A glutamine on a helix of the target, a DUF3577 domain-containing protein from Gammaproteobacteria, sat where the CDR2 and CDR3 loops of the starting nanobody converged. Beside it, hydrophobic side chains from the helix and the neighbouring strands formed a greasy patch.

The target sequence was: MTSNEAKYFDLMTTGIGYLSRVREITPTDGNPFLGITIAALRGSTDDAQYTHFDCVVSGQQAKDIVRQLQSAITEDRKVLVSFVLSDLIGQSFVFQHGDKAGEPGINLKARLLKIHWAKVDGESVFSRQAA

The starting nanobody was: QVQLVESGGGLVQAGDSLRLACAASGISIDRLTVGWFRQAPGKEREYIARIVLLSSVTYYADSVKGRYTISRDNAKNTAYLQMNSLKPEDTANYYCAATRRIPLDDDESLYDYWGQGTQVTVSS

Here is the predicted structure of the unmutated complex.
Amino acid sequence: MTSNEAKYFDLMTTGIGYLSRVREITPTDGNPFLGITIAALRGSTDDAQYTHFDCVVSGQQAKDIVRQLQSAITEDRKVLVSFVLSDLIGQSFVFQHGDKAGEPGINLKARLLKIHWAKVDGESVFSRQAA
Amino acid sequence: QVQLVESGGGLVQAGDSLRLACAASGISIDRLTVGWFRQAPGKEREYIARIVLLSSVTYYADSVKGRYTISRDNAKNTAYLQMNSLKPEDTANYYCAATRRIPLDDDESLYDYWGQGTQVTVSS
Repeated sequence: MTSNEAKYFDLMTTGIGYLSRVREITPTDGNPFLGITIAALRGSTDDAQYTHFDCVVSGQQAKDIVRQLQSAITEDRKVLVSFVLSDLIGQSFVFQHGDKAGEPGINLKARLLKIHWAKVDGESVFSRQAA
Repeated sequence: QVQLVESGGGLVQAGDSLRLACAASGISIDRLTVGWFRQAPGKEREYIARIVLLSSVTYYADSVKGRYTISRDNAKNTAYLQMNSLKPEDTANYYCAATRRIPLDDDESLYDYWGQGTQVTVSS
């Protein structure tokens, strides 16, 4: 048995989306990690809709990019990225407040593995070198 | 047409403070990641600090952490490097550099625009 066989399965989700709600989380018994929300674009450009992913930032390059853009994200600038997520799961919950209180919802959780490019207010600020 | 002009260098005594300025023209400095580098005689140019575009996020090299502070004043279109507790080892030509991107490391090749440098000399 080789070391390659103990790797991770390739359950990947790709797309583009807006970053929001960046937060550093320090568990009582664990190491700090970065959390972020991605509002992923779906549908047509004329009728864009959003799917939200609640993510842990897991790739080192993705961590570096998110940390550098943290102020832009928290100041509600439009930070758009091309992402690769891994390990997508759904988690049910019940709304606690608002017009939907008591109704079931689904939280989509994933790991932000890679960012291929980033734009802030429409201007490119990062792109992987691709030929 | 992006231009960077450093100022504020000079001769100071060990323990003194000095503030360098990097005035940008041709673009709002808010749209630039601004970095500072220095080069002592006979040595390679060394990364010191950067302030990331559209933010207040800053990074420092270990050699200057705690003594130097980088900042930006968008109204004056100028970035600053506040240098405290200066040592003779800080003697160097100091360069302001900028890029429209976020750099993922300290490599100077990621910076597109460079000033001509300002000399800082710290006597003992």

That glutamine was target Q68, with residues numbered sequentially along each chain rather than by an antibody scheme. All structures and binding outcomes here were predicted, with no experimental measurements behind them. Every swap was made in the nanobody, and each mutant was compared with the parent sequence, meaning the best design up to that point.

I102F changed a CDR3 isoleucine that nestled among target I65, Q68, L69 and F126, its backbone hydrogen-bonded to that of target V125. Predicted binding was sharply reduced. The mutant could not be placed reliably on the target, perhaps because a rigid ring was too bulky for the space.

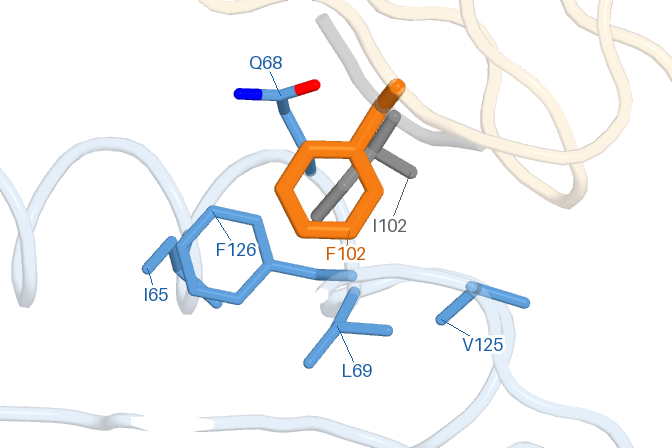
I102F beside target I65, Q68, L69, V125 and F126, with the old side chain gray, the new one orange and target residues blue. Each close-up shows one of several predicted models, with close polar atoms joined by dashes; the text counts only contacts that most of the models share.

I102M put a flexible methionine in place of the same isoleucine, between the target's helix and F126. This reduced predicted binding, though less severely. The binding mode was again uncertain, which suggested that isoleucine's compact, branched shape mattered along with its greasiness.

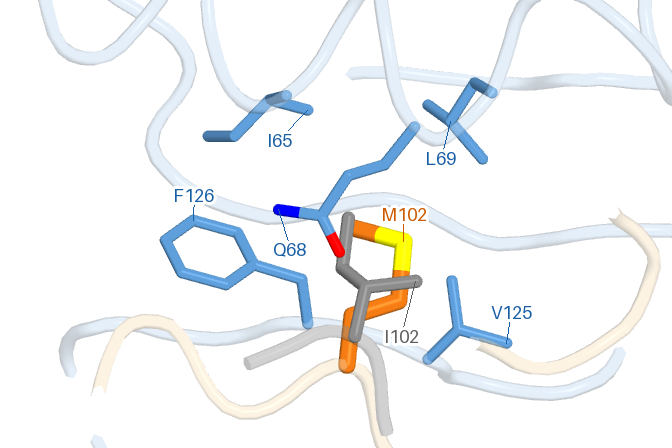
I102M with target I65, Q68, L69, V125 and F126.

In CDR1, R31N replaced an arginine that formed a salt bridge with target E123 but also lay near the positive charge of target R77. Predicted binding was greatly reduced, and no dependable complex emerged. Losing the salt bridge probably cost more than easing the repulsion gained.

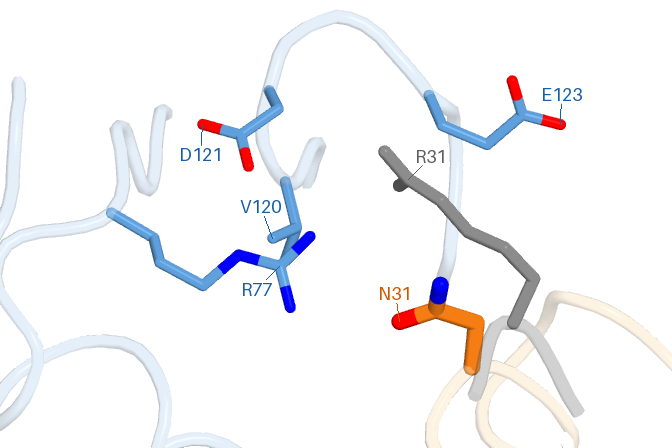
R31N near target R77, V120, D121 and E123.

S55Q lengthened a small CDR2 side chain that rested against target S71. The result was a large reduction in predicted binding. The nanobody had no clear placement, possibly because glutamine needed more room than the helix allowed.

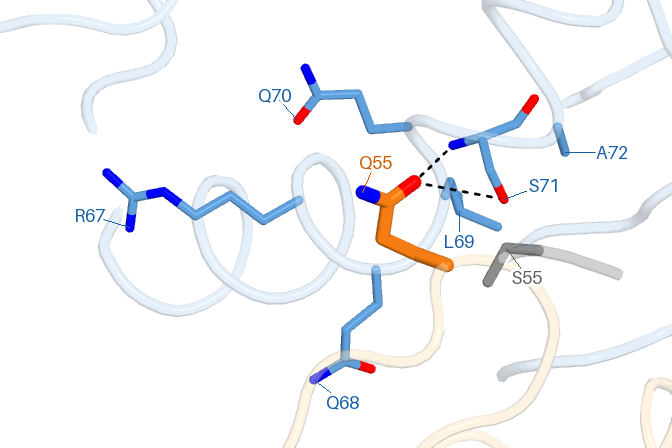
S55Q alongside the target helix from R67 to A72.

Next door, S56G removed a side chain that only grazed target S71. Predicted binding was strongly reduced, leaving the interface unresolved. So faint a contact did not explain the loss, although glycine may have made the loop too flexible.

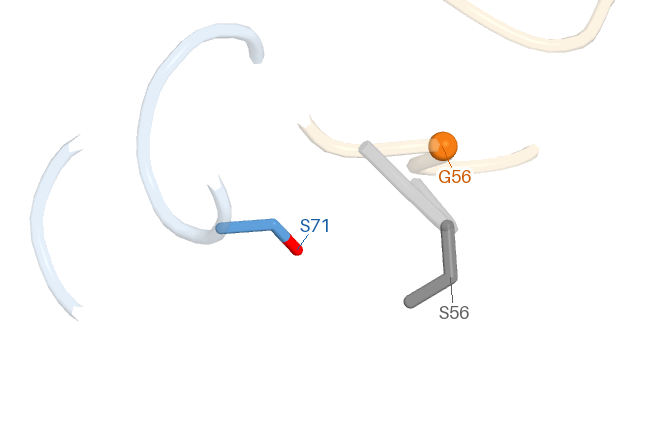
S56G overlaid on the parent's pose, with target S71.

L54Q exchanged a CDR2 leucine lying against target V120 for a polar residue of similar size. The swap markedly reduced predicted binding and gave no trustworthy arrangement of the two proteins. An amide was likely a poor partner for valine, whose side chain offers no hydrogen bonds.

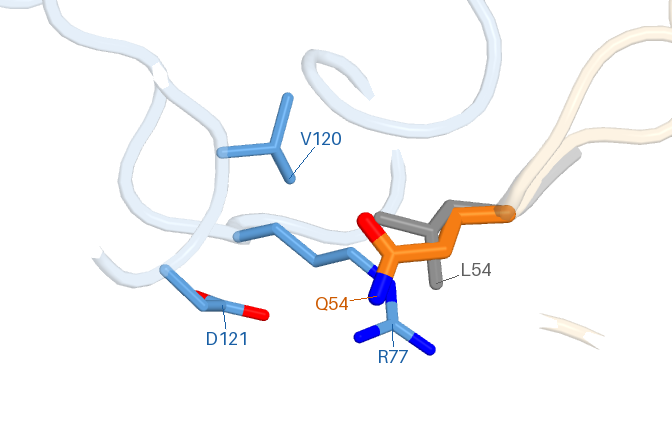
L54Q overlaid on the parent's pose, with target R77, V120 and D121.

S56D introduced a negative charge where serine brushed target S71. Predicted binding was essentially unchanged, and the parent sequence stayed. Aspartate made the same glancing contact, consistent with a position at the rim where a charge could remain in water.

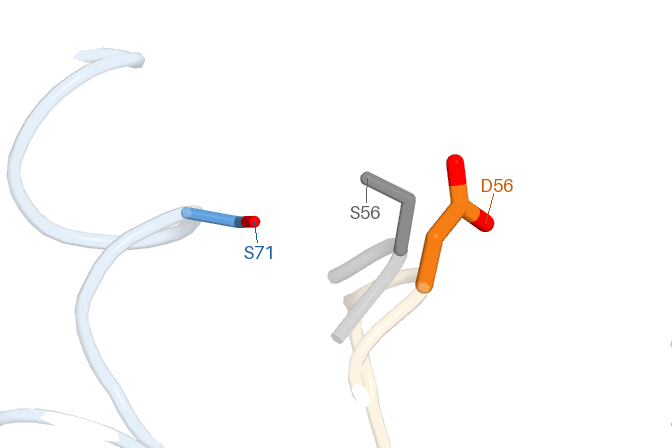
S56D next to target S71.

S55V placed a branched, hydrophobic residue where serine met target S71. Predicted binding was heavily reduced, with no convincing fit to the target. Since glutamine had fared similarly, this spot seemed to need serine's small size, or perhaps its hydroxyl.

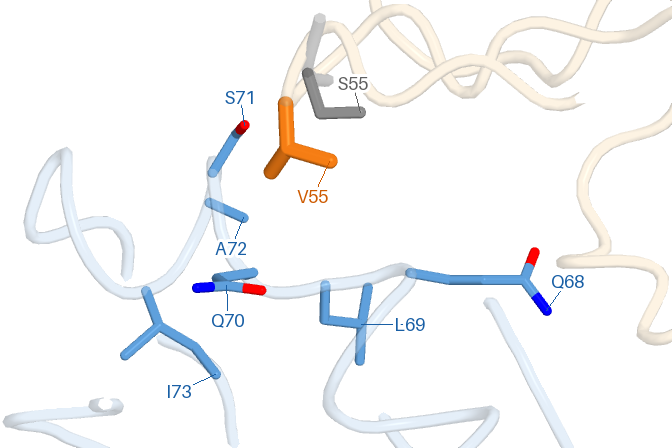
S55V overlaid on the parent's pose, with target residues Q68 to I73.

Back in CDR3, L104W enlarged a leucine that leaned on target I65 and F126. A steep reduction in predicted binding followed. The modelled complex was too uncertain to interpret, but tryptophan's double ring may have overfilled the space.

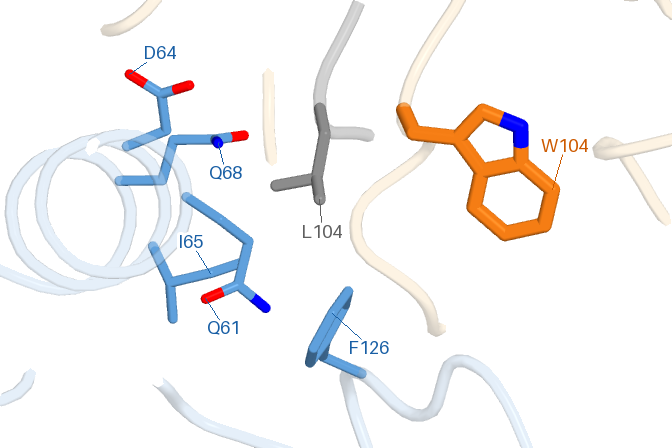
L104W among target Q61, D64, I65, Q68 and F126.

L54Y brought an aromatic ring to the position where leucine touched target V120. Predicted binding improved, and this mutant became the parent sequence. Tyrosine kept the V120 contact and also lay against target R77. Unlike glutamine, it offered a broad nonpolar face, which plausibly suited both the valine and the long arginine side chain.

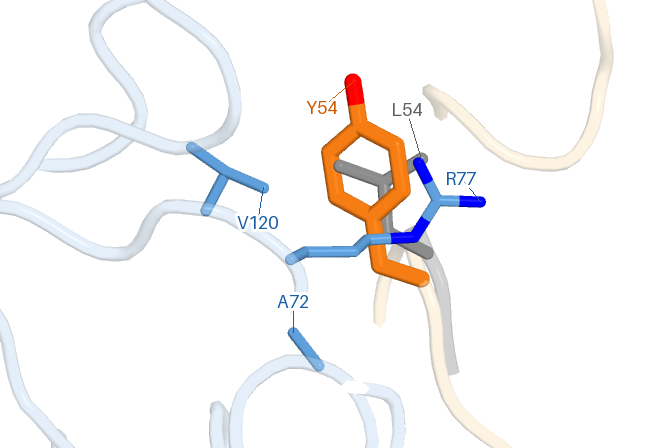
L54Y with target A72, R77 and V120.

On that background, R101S shortened a CDR3 arginine in contact with target V125. It left predicted binding about the same and was not kept. Serine still met V125, suggesting that the contact relied on atoms near the backbone more than on the charged tip.

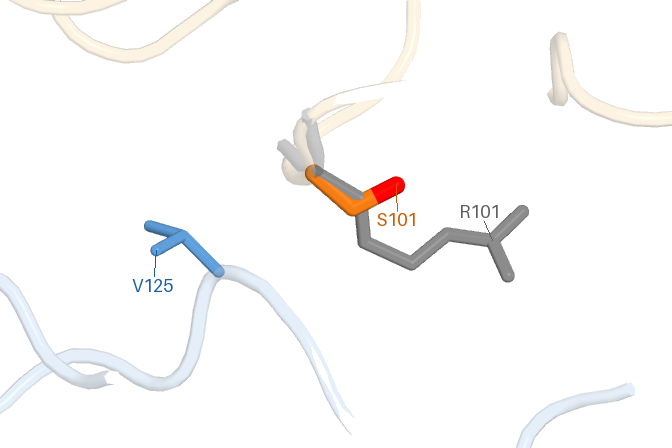
R101S beside target V125.

I102Y substituted tyrosine for the isoleucine enclosed by target I65, Q68, L69 and F126. Predicted binding was drastically reduced, and the nanobody's position became uncertain. As with phenylalanine, the ring was probably too large, and here there was also a hydroxyl to accommodate.

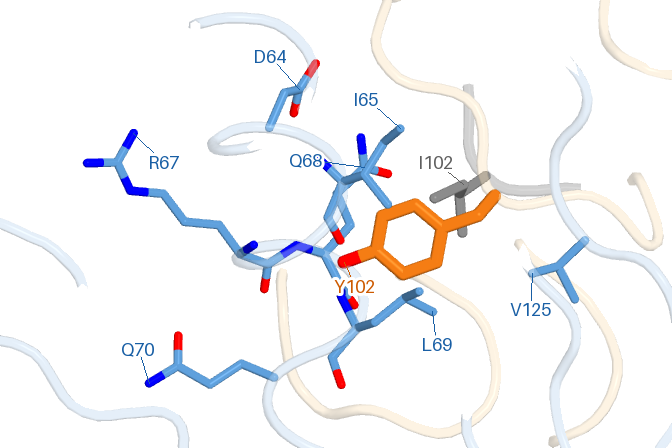
I102Y overlaid on the parent's pose, with target residues including I65, Q68, L69 and V125.

L104D put an acid in place of the leucine, which in the current parent touched target D64 and F126. This greatly reduced predicted binding and yielded no reliable interface. Repulsion from D64 and the loss of hydrophobic contact with F126 were both plausible causes.

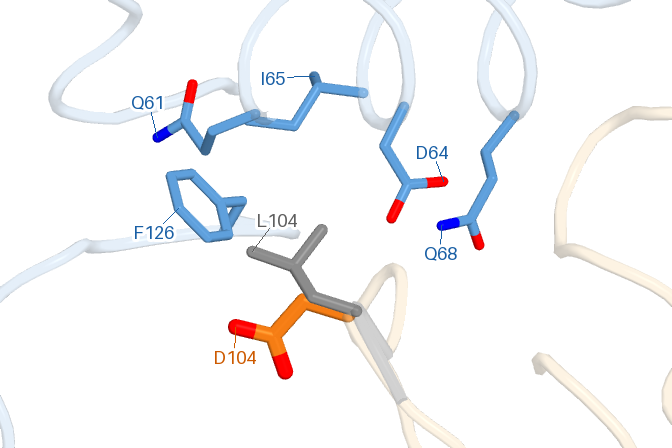
L104D overlaid on the parent's pose, with target Q61, D64, I65, Q68 and F126.

L104Q offered a neutral amide at the same spot by target D64 and F126. Predicted binding was again sharply reduced, without a well-defined complex. Charge alone therefore seemed unlikely to explain the aspartate result. Together with tryptophan, these swaps pointed to a need for a medium-sized hydrophobic side chain.

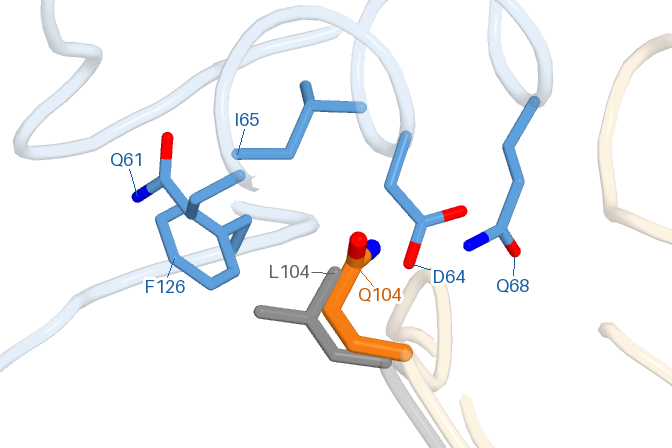
L104Q overlaid on the parent's pose, with target Q61, D64, I65, Q68 and F126.

L53I moved the branch point of a CDR2 leucine that pressed against target V125. Predicted binding was reduced. Isoleucine only skimmed V125, so branching closer to the backbone apparently left less of the side chain within reach.

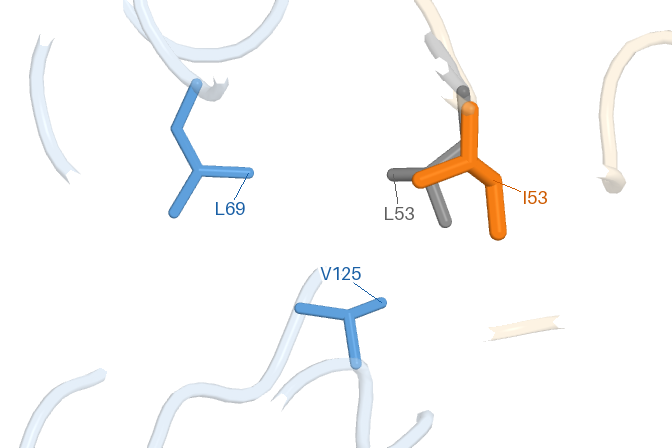
L53I with target L69 and V125.

P103L replaced a CDR3 proline whose backbone formed a hydrogen bond with target Q68. The swap improved predicted binding and was carried forward, making the parent sequence L54Y+P103L. Leucine retained the same hydrogen bond, so the contacts did not account for the gain. Freed from proline's ring, the loop may have settled more comfortably.

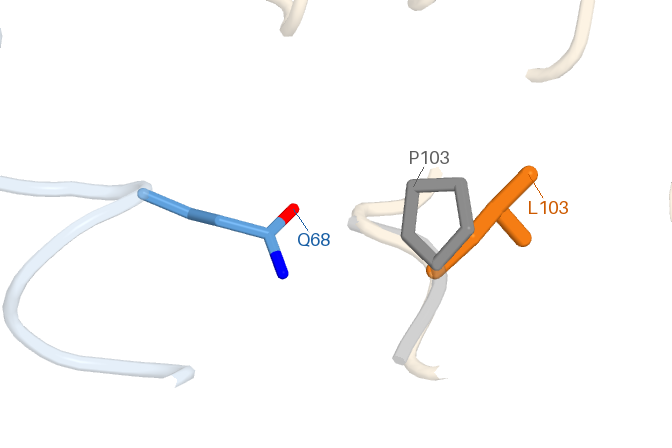
P103L beside target Q68.

V57L extended a CDR2 valine that made only faint contact with target R67, Q68 and S71. Predicted binding was improved, and the swap joined the parent sequence. Leucine sat firmly against Q68, probably thanks to its longer reach. Elsewhere, a salt bridge appeared between nanobody R100 and target E123, which may also have contributed.

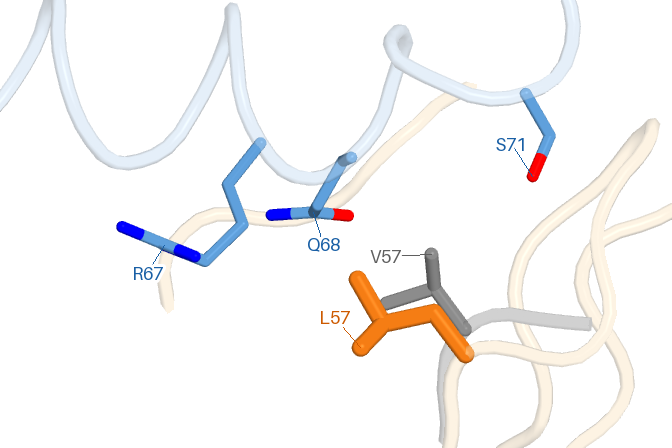
V57L with target R67, Q68 and S71.

I102Y was tried on this updated parent, where isoleucine still lay among target I65, Q68, L69 and F126. Predicted binding was strongly reduced. Tyrosine kept the backbone hydrogen bond to target V125 and touched Q68, L69 and V125, but lost I65 and F126. Nanobody L53 also lost its hold on V125, suggesting that the ring both fitted poorly and disturbed the packing nearby.

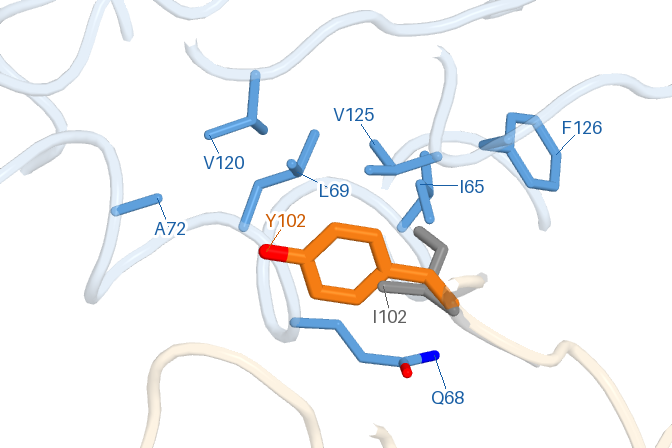
I102Y amid target I65, Q68, L69, A72, V120, V125 and F126.

The best design was L54Y+P103L+V57L, with greatly improved predicted binding over the start and a confidently modelled interface.

Its sequence was: QVQLVESGGGLVQAGDSLRLACAASGISIDRLTVGWFRQAPGKEREYIARIVLYSSLTYYADSVKGRYTISRDNAKNTAYLQMNSLKPEDTANYYCAATRRILLDDDESLYDYWGQGTQVTVSS

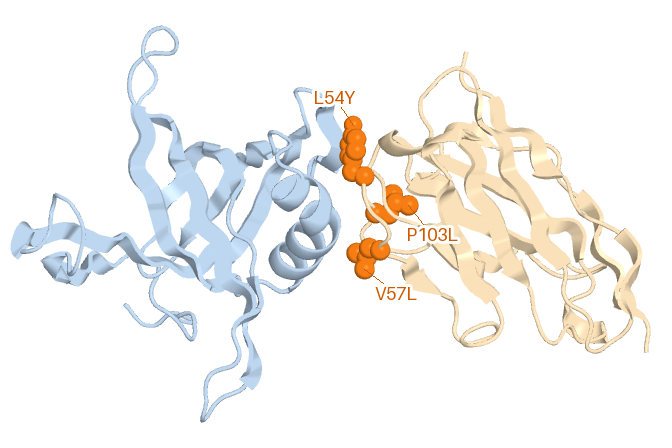
The whole final complex, with the target pale blue, the nanobody pale orange and the side chains changed by L54Y+P103L+V57L as orange spheres.

Overall, the predictions favored a binder that matched this target's greasy patch with closely sized side chains. In CDR3, that meant isoleucine at 102, paired through its backbone with target V125, and leucine at 104 against target F126. In CDR2, it meant leucine at 53 on target V125 and tyrosine at 54 spanning target V120 and R77. Target Q68 was best surrounded by nanobody V52, L57 and Y59 and hydrogen-bonded to the backbone at 103, where leucine was preferred to proline.

Around that core, the favored design had complementary charges, with nanobody R31 and R100 facing target E123 and nanobody D30 facing target R77. Of these, only R31 was probed by a swap. The nanobody tolerated aspartate at 56 and serine at 101. The predictions argued against aromatic rings or methionine at 102, tryptophan or polar residues at 104, glutamine at 54, isoleucine at 53, larger residues at 55, glycine at 56 and giving up the arginine at 31.